The target is an anti-sigma factor antagonist from Streptosporangiaceae.

Target sequence: MPSLQVLTDRHDPYVVITVLGDVDATTIGVLQEQVEIAQRISSHLLFDLAGMTFMDSAGIRVLLDAYHHARANQGTVAVCSPRPSPRKVMELVGLTGYIPVHASLTEALTS

Starting minibinder sequence: SEREEYLEAMLALAEYAIRIGKEKGVSNYEVLRKLEEFSKEISPGTPEEEIEKIAERLVKALQ

Predicted starting complex, target first:
């Protein structure tokens, strides 16, 4: 079965959440746990999705919940580098209307 | 693949539910929050007619 690895790193004012692998119902607990850790460090989260190979409704829920948590705490959520399929999923469900999408980590950090 | 077919069905559910929600004055945020729960009722090959009915129930649950 595909595994998921999620890494967090501080890049003030952001915490960067790097996602490697598949995000679905079987792996979502790993992502959610790391998001909760990141939220205790900063209200500004940046998801680096360059290594995310799949995302379904479980990932959509976590990203949307992170967005609304950030708004409640005067923070922000953005993503960078989604691969074509996850990017299309985000666009079709309208998540990109809530969460900015950057082409690269560098672009996101310098915006 | 079977995973990609499921994703296509989930996207169809989302599209129907967002459209119906807009017509009923239900926010996209609330629709998207329910998407995971109702996506459990679809599978690869679920007929589009059934997906639309699931979307209707999703939106009705939010009213």
């Amino acid at each position: 079965m595909p595994s998921l690895q999620v890494l967090t790193d501080r890049h003030d004012p952001y915490v960067v959440i790097t996602v490697l692998g598949d995000v679905d119902a079987t792996t979502i607990g790993v992502l959610q746990e790391q998001v909760e850790i990141a939220q205790r460090i900063s209200s500004h989260l940046l998801f680096d999705l360059a290594g995310m190979t799949f995302m379904d409704s479980a990932g959509i829920r976590v990203l949307l919940d992170a967005y609304h948590h950030a708004r409640a705490n005067q923070g922000t959520v953005a993503v960078c580098s989604p691969r074509p399929s996850p990017r299309k999923v985000m666009e079709l469900v309208g998540l990109t209307g809530y969460i900015p999408v950057h082409a690269s980590l560098t672009e996101a950090l310098t915006s | 693949s079977e995973r990609e077919e499921y994703l296509e069905a989930m996207l169809a559910l989302a599209e129907y539910a967002i459209r119906i929600g807009k017509e009923k004055g239900v926010s996209n945020y609330e629709v998207l929050r329910k998407l995971e729960e109702f996506s459990k009722e679809i599978s690869p090959g679920t007929p589009e007619e059934e997906i639309e009915k699931i979307a209707e129930r999703l939106v009705k649950a939010l009213q």

All structures and binding effects described here were computed, not measured.

## Round 1: L11D

The first replacement was L11D, in the binder's first helix, where Leu11 packed against the target's Val89 and Leu92. What followed for predicted binding was severe impairment, and the variant could not be placed on the target with confidence. Aspartate probably put a charge against a hydrophobic patch that could not compensate for the water it displaced. The starting design remained the running best.

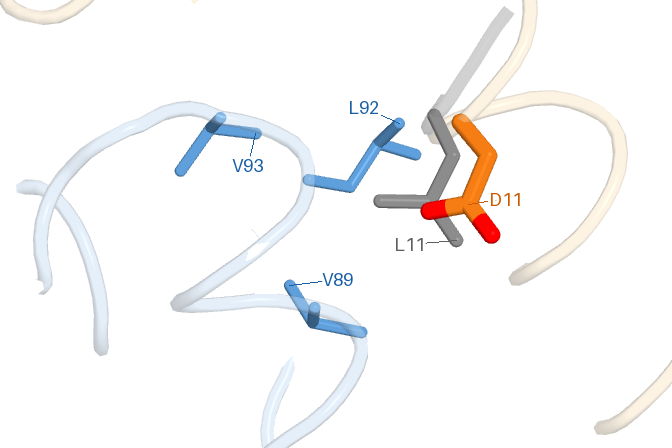
L11D beside the target's Val89, Leu92 and Val93, with the old side chain gray, the new one orange and target residues blue. Each close-up shows one of several predicted models, with close polar atoms joined by dashes; only those that persist from model to model count as bonds in the text.

## Round 2: L35R

In the binder's second helix, Leu35 rested against the target's Ser57. The modelled grip of the L35R variant loosened sharply, leaving no reliable bound arrangement. One plausible reason was that the long, charged arginine needed more room and more solvent than this site offered. Leucine was retained.

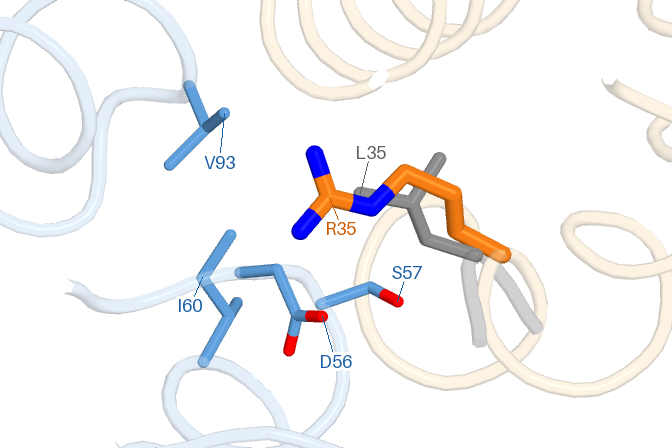
L35R, overlaid on the earlier pose, near the target's Asp56, Ser57, Ile60 and Val93.

## Round 3: Y29F

Tyr29, also in the second helix, packed on the target's Leu64 and used its backbone to hydrogen-bond with the target's Tyr98. With Y29F, the binder was expected to bind far less avidly, and its position became uncertain. Phenylalanine lacks only the hydroxyl and could in principle have made both contacts, so they did not explain the loss. Tyrosine stayed.

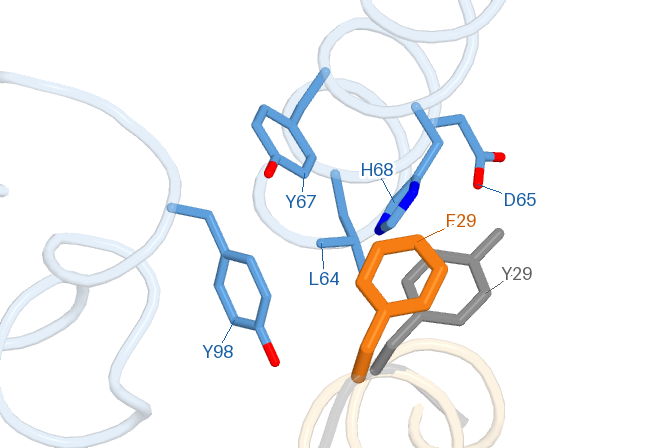
Y29F, superimposed on the earlier pose, with the target's Leu64, Asp65, Tyr67, His68 and Tyr98.

## Round 4: R3V and L7G

Two first-helix residues changed together, through R3V and L7G. Arg3 formed a salt bridge with the target's Asp22 and leaned on Phe54, while Leu7 packed against the target's Phe54, Asp56 and Val89.

Predicted affinity went down steeply, and no dependable complex emerged. Valine could not form the salt bridge, and glycine both removes a packing side chain and tends to destabilize helices. Either could have been responsible, and neither was kept.

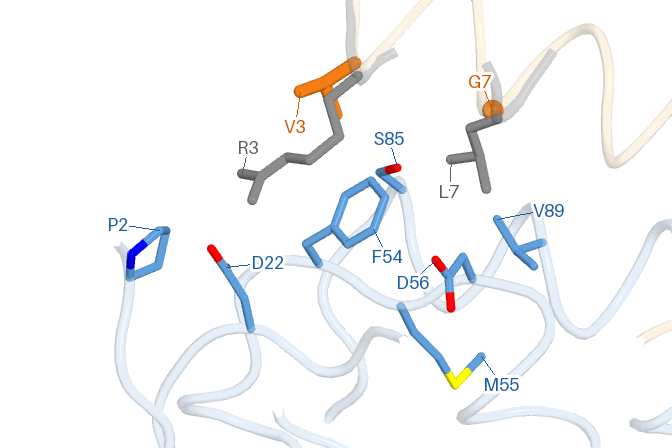
R3V and L7G, laid onto the earlier pose, near the target's Asp22, Phe54, Asp56 and Val89.

## Round 5: M10E

The replacement M10E altered a first-helix methionine that lay against the target's Asp56, Ser57 and Ile60. The computed outcome for binding was an improvement.

Glu10 still packed on Ser57 and now hydrogen-bonded to both its side chain and its backbone. These bonds apparently outweighed the lost Ile60 contact and the nearby negative charge of Asp56. M10E was carried forward in the new running best.

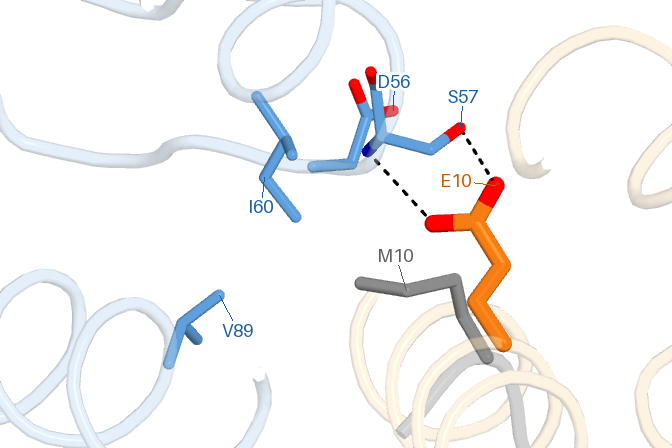
M10E among the target's Asp56, Ser57, Ile60 and Val89.

## Round 6: L7F

L7F put an aromatic ring in place of the leucine that touched the target's Phe54, Asp56 and Val89. Predicted binding was greatly impaired.

Phe7 reached the same residues, and the binder's Arg3 gained a salt bridge with the target's Asp24, but the binder's Leu11 lost contact with Val89. The ring may have been too bulky to let its neighbor settle, although these small shifts hardly accounted for so large a drop. Leu7 remained.

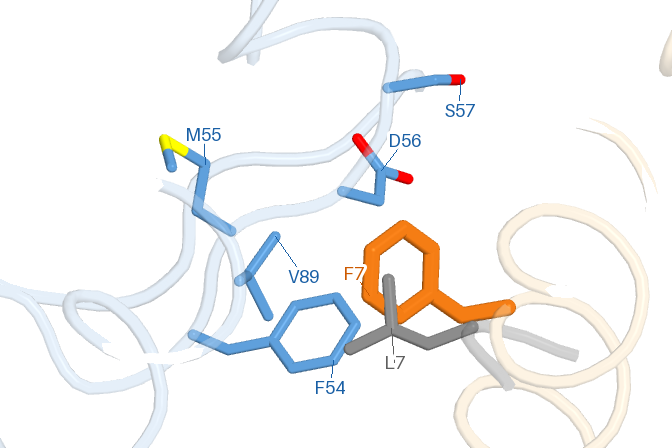
L7F next to the target's Phe54, Met55, Asp56, Ser57 and Val89.

## Round 7: E10I

E10I replaced the glutamate that sat close to the target's Asp56 and hydrogen-bonded to Ser57. The variant's predicted hold on the target loosened drastically, with no convincing placement.

An isoleucine side chain cannot form those bonds. Yet nonpolar methionine had supported a complex, so isoleucine's shorter, branched shape probably mattered as well. Glu10 was kept.

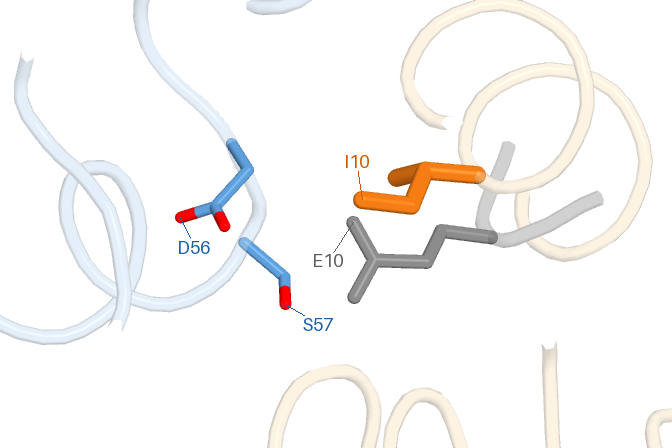
E10I with the target's Asp56 and Ser57.

## Round 8: L32V

In the running best, the second-helix residue Leu32 packed on the target's Val93. With L32V, the models suggested that the binder would bind less avidly.

Val32 touched both Leu64 and Val93 of the target. Elsewhere, the binder's Glu15 met Leu92, and its Leu35 left Ser57. Touching more residues need not mean fitting better: valine is smaller and less suited to a helix than leucine, and may have filled the space less well. It was not adopted.

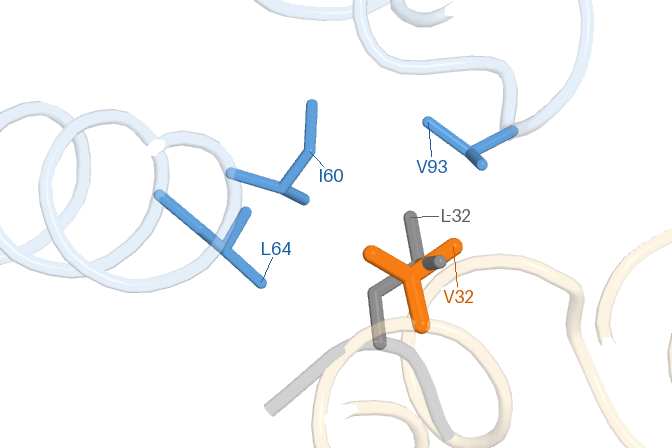
L32V near the target's Ile60, Leu64 and Val93.

## Round 9: N28H

N28H changed an asparagine near the start of the second helix that only grazed the target's Tyr98. Predicted affinity went up.

His28 packed against the target's Gly94 and Tyr98, and hydrogen-bonded to Tyr98 and the backbone of Val93. The binder's Leu35 lost its Ser57 contact, evidently at an affordable cost. Histidine offers a flat ring along with polar nitrogens, a combination that probably suited this mix of aromatic surface and exposed backbone. N28H joined M10E in the running best.

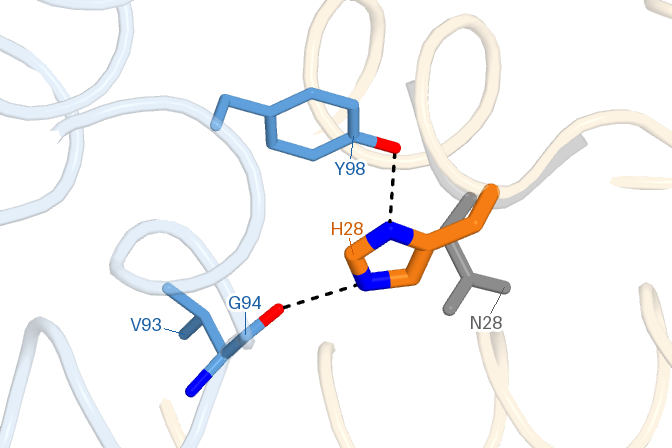
N28H alongside the target's Val93, Gly94 and Tyr98.

## Round 10: L7I

The replacement L7I exchanged leucine for its isomer at the site contacting the target's Phe54, Asp56 and Val89. The outcome for predicted binding was essentially no change.

Ile7 kept Asp56 and Val89 but let go of Phe54. The binder's Leu11 and Leu32 picked up the target's Leu92 and Leu64, respectively, and its Arg33 formed a salt bridge with Asp65, while its Tyr29 lost a hydrogen bond to His68. Gains and losses seemed to cancel, and the running best kept leucine.

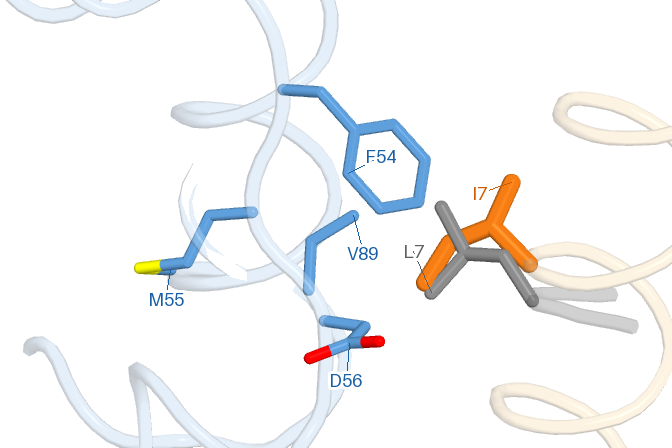
L7I against the target's Phe54, Met55, Asp56 and Val89.

## Round 11: R3I

R3I removed the arginine that paired with the target's Asp22 and packed on Phe54. What followed in the calculations was a major impairment of binding, without a trustworthy pose.

Isoleucine offered hydrophobic surface but neither arginine's reach nor its charge, which pointed to the salt bridge as important. It also suggested that losing Arg3 might have been enough to explain round 4. Arginine was retained.

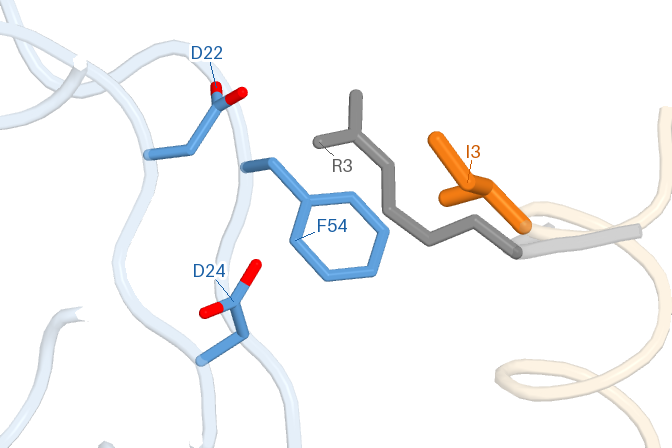
R3I, placed onto the earlier pose, with the target's Asp22, Asp24 and Phe54.

## Round 12: L32Y and E36D

L32Y and E36D were made together in the second helix. Leu32 now packed on the target's Val93 and Tyr98, while Glu36 touched the target's Ser57, Ala58 and Arg61 and formed a salt bridge with the last.

The variant's computed grip loosened greatly, and its binding position was unresolved. Tyrosine may have crowded a leucine-sized site, or the shorter aspartate may have held its charge awkwardly. The effects could not be separated, and both replacements were dropped.

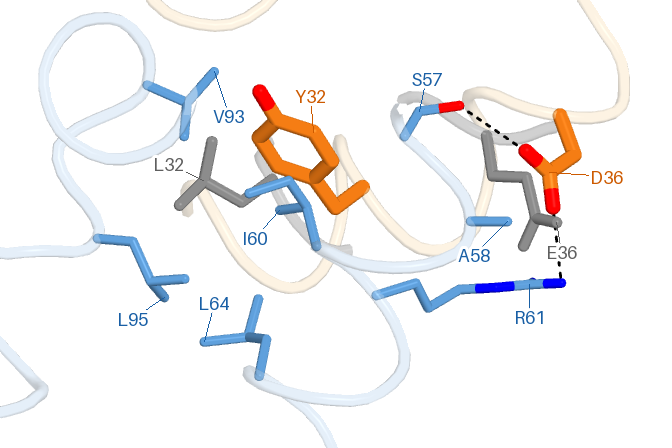
L32Y and E36D amid the target's Ser57, Ala58, Ile60, Arg61, Leu64, Val93 and Leu95.

## Round 13: Y29W

By this stage, the binder's Tyr29 packed on the target's Leu64, Tyr67, His68 and Tyr98, with a hydrogen bond to His68 and its backbone bond to Tyr98. With Y29W, the binder was predicted to bind less avidly.

Trp29 preserved most of these contacts, and the binder's Leu32 gained Leu64, but the Tyr67 packing and the His68 bond disappeared. Since phenylalanine had also fared poorly, the site seemed to prefer tyrosine's particular shape and hydroxyl. Tyr29 stayed.

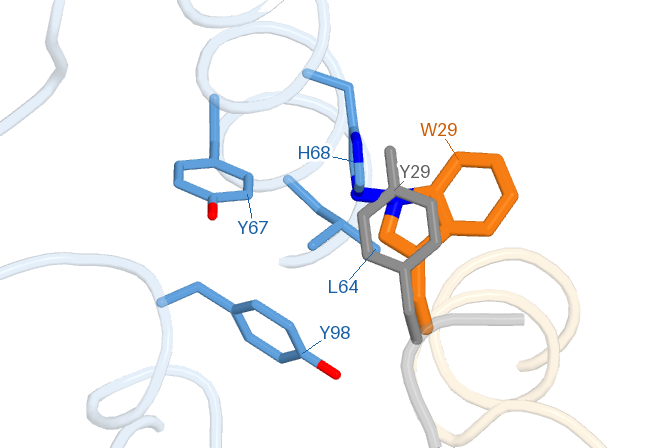
Y29W beside the target's Leu64, Tyr67, His68 and Tyr98.

## Round 14: E10N

E10N substituted a neutral amide for the glutamate that bonded to the side chain and backbone of the target's Ser57, near Asp56. Predicted affinity fell a long way, and the complex could not be modelled confidently.

Asparagine removed the clash of like charges and can form hydrogen bonds, but it may have been too short to reach Ser57. Both residues that supported a complex here, methionine and glutamate, were longer and flexible. Glu10 remained.

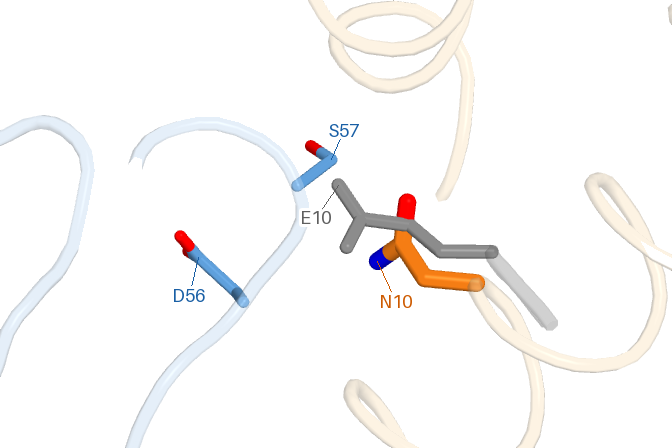
E10N near the target's Asp56 and Ser57.

## Round 15: L7I and E36S

This round combined L7I with E36S. Leu7 touched the target's Phe54, Asp56 and Val89, and Glu36 lay against Ser57 and Ala58 while forming its salt bridge with Arg61. The modelled outcome for binding was an improvement.

Ile7 packed on Phe54 and Asp56, and Ser36 touched only Ser57. The binder's Leu11 gained the target's Leu92, its Leu32 gained Leu64, and its Tyr29 traded the His68 hydrogen bond for one to the backbone of Leu64.

L7I alone had been neutral on the same running best, so the gain probably came from E36S, alone or in concert with it. A small serine may have let the second helix seat better. Both replacements were carried forward.

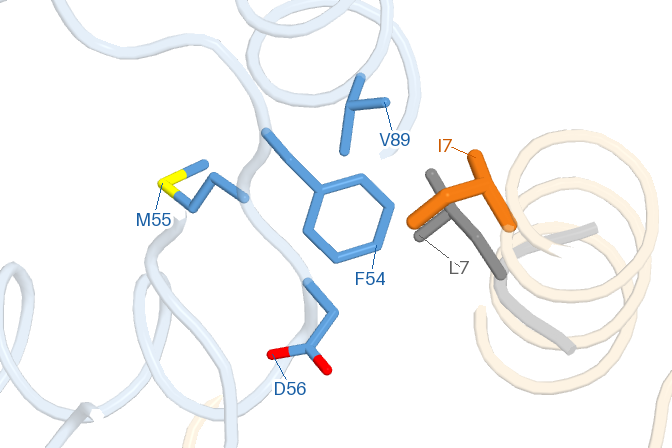
L7I with the target's Phe54, Met55, Asp56 and Val89.

## Round 16: S36D

S36D placed a negative charge where serine had touched only the target's Ser57. The predicted consequence was impaired binding.

Asp36 packed on Ser57, Ala58 and Arg61 and restored the salt bridge to Arg61, but the binder's Tyr29 lost its bond to the target's Leu64 backbone. As with glutamate, the ion pair seemed to come at the expense of fit further along the helix. Serine was kept.

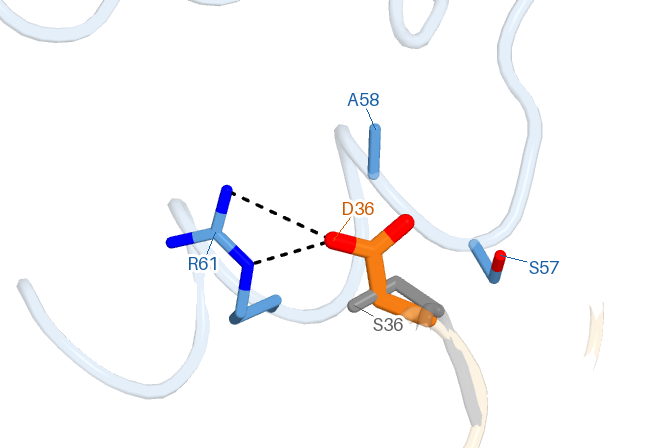
S36D facing the target's Ser57, Ala58 and Arg61.

## Round 17: S36W

S36W swapped the same serine, resting on the target's Ser57, for the largest side chain. The variant's grip was predicted to loosen considerably.

Trp36 packed on Ser57 and Arg61, while the binder's Tyr29 switched its hydrogen bond from the Leu64 backbone back to His68. Bulk probably disturbed the seating of the helix, consistent with serine outperforming each larger residue tried here. The running best was unchanged.

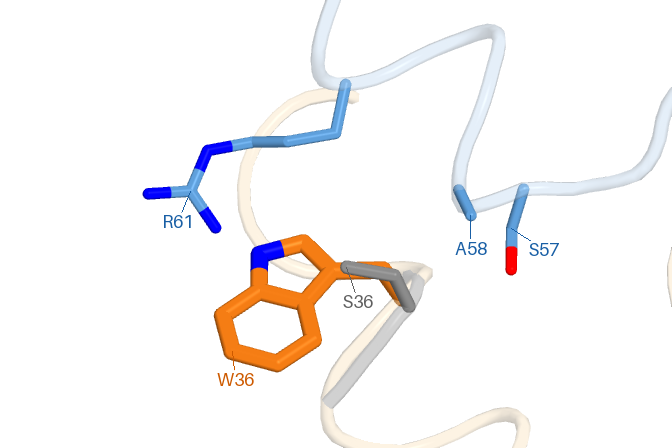
S36W by the target's Ser57, Ala58 and Arg61.

## The final design

The best design overall came from round 15 and carried L7I, M10E, N28H and E36S. It was predicted to bind far better than the starting design, with a confidently modelled interface.

Final sequence: SEREEYIEAELALAEYAIRIGKEKGVSHYEVLRKLSEFSKEISPGTPEEEIEKIAERLVKALQ

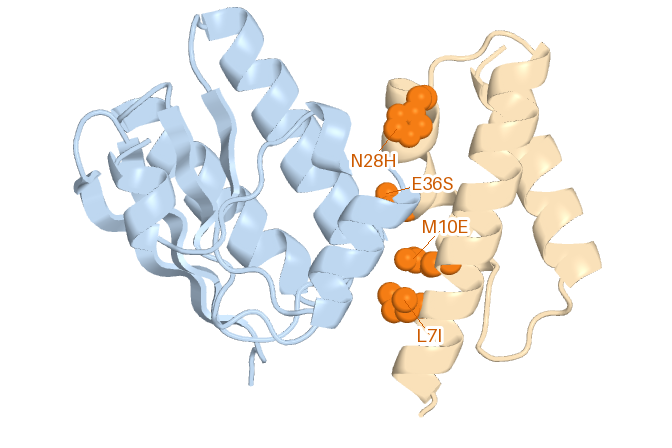
The final complex, with the target pale blue, the binder pale orange and side chains that differ from the start as orange spheres.

## What the target wants from a binder

On the binder's first helix, the predictions favored arginine at position 3 to pair with the target's Asp22 and Asp24, and leucine or isoleucine at 7 against Phe54. They favored glutamate at 10 to hydrogen-bond with Ser57, and leucine at 11 to cover Val89 and Leu92.

On the second helix, they favored histidine at 28 for the target's Val93, Gly94 and Tyr98, tyrosine at 29 for Leu64 and Tyr98, leucine at 32 and 35, and a small serine at 36. In the final model, the binder's Glu37 paired with the target's Arg61, its Arg33 with Asp65, its Ile18 packed on Val93 and its Ser39 bonded to Ser57, though none of these positions was varied.

The predictions argued against removing the charge at 3, introducing aspartate at 11 or arginine at 35, shortening the side chain at 10 or 32, exchanging the ring at 29, and placing bulky aromatics at 7 or 36. An extra salt bridge did not guarantee better predicted binding, and seemed to matter less than how well the whole helix fitted.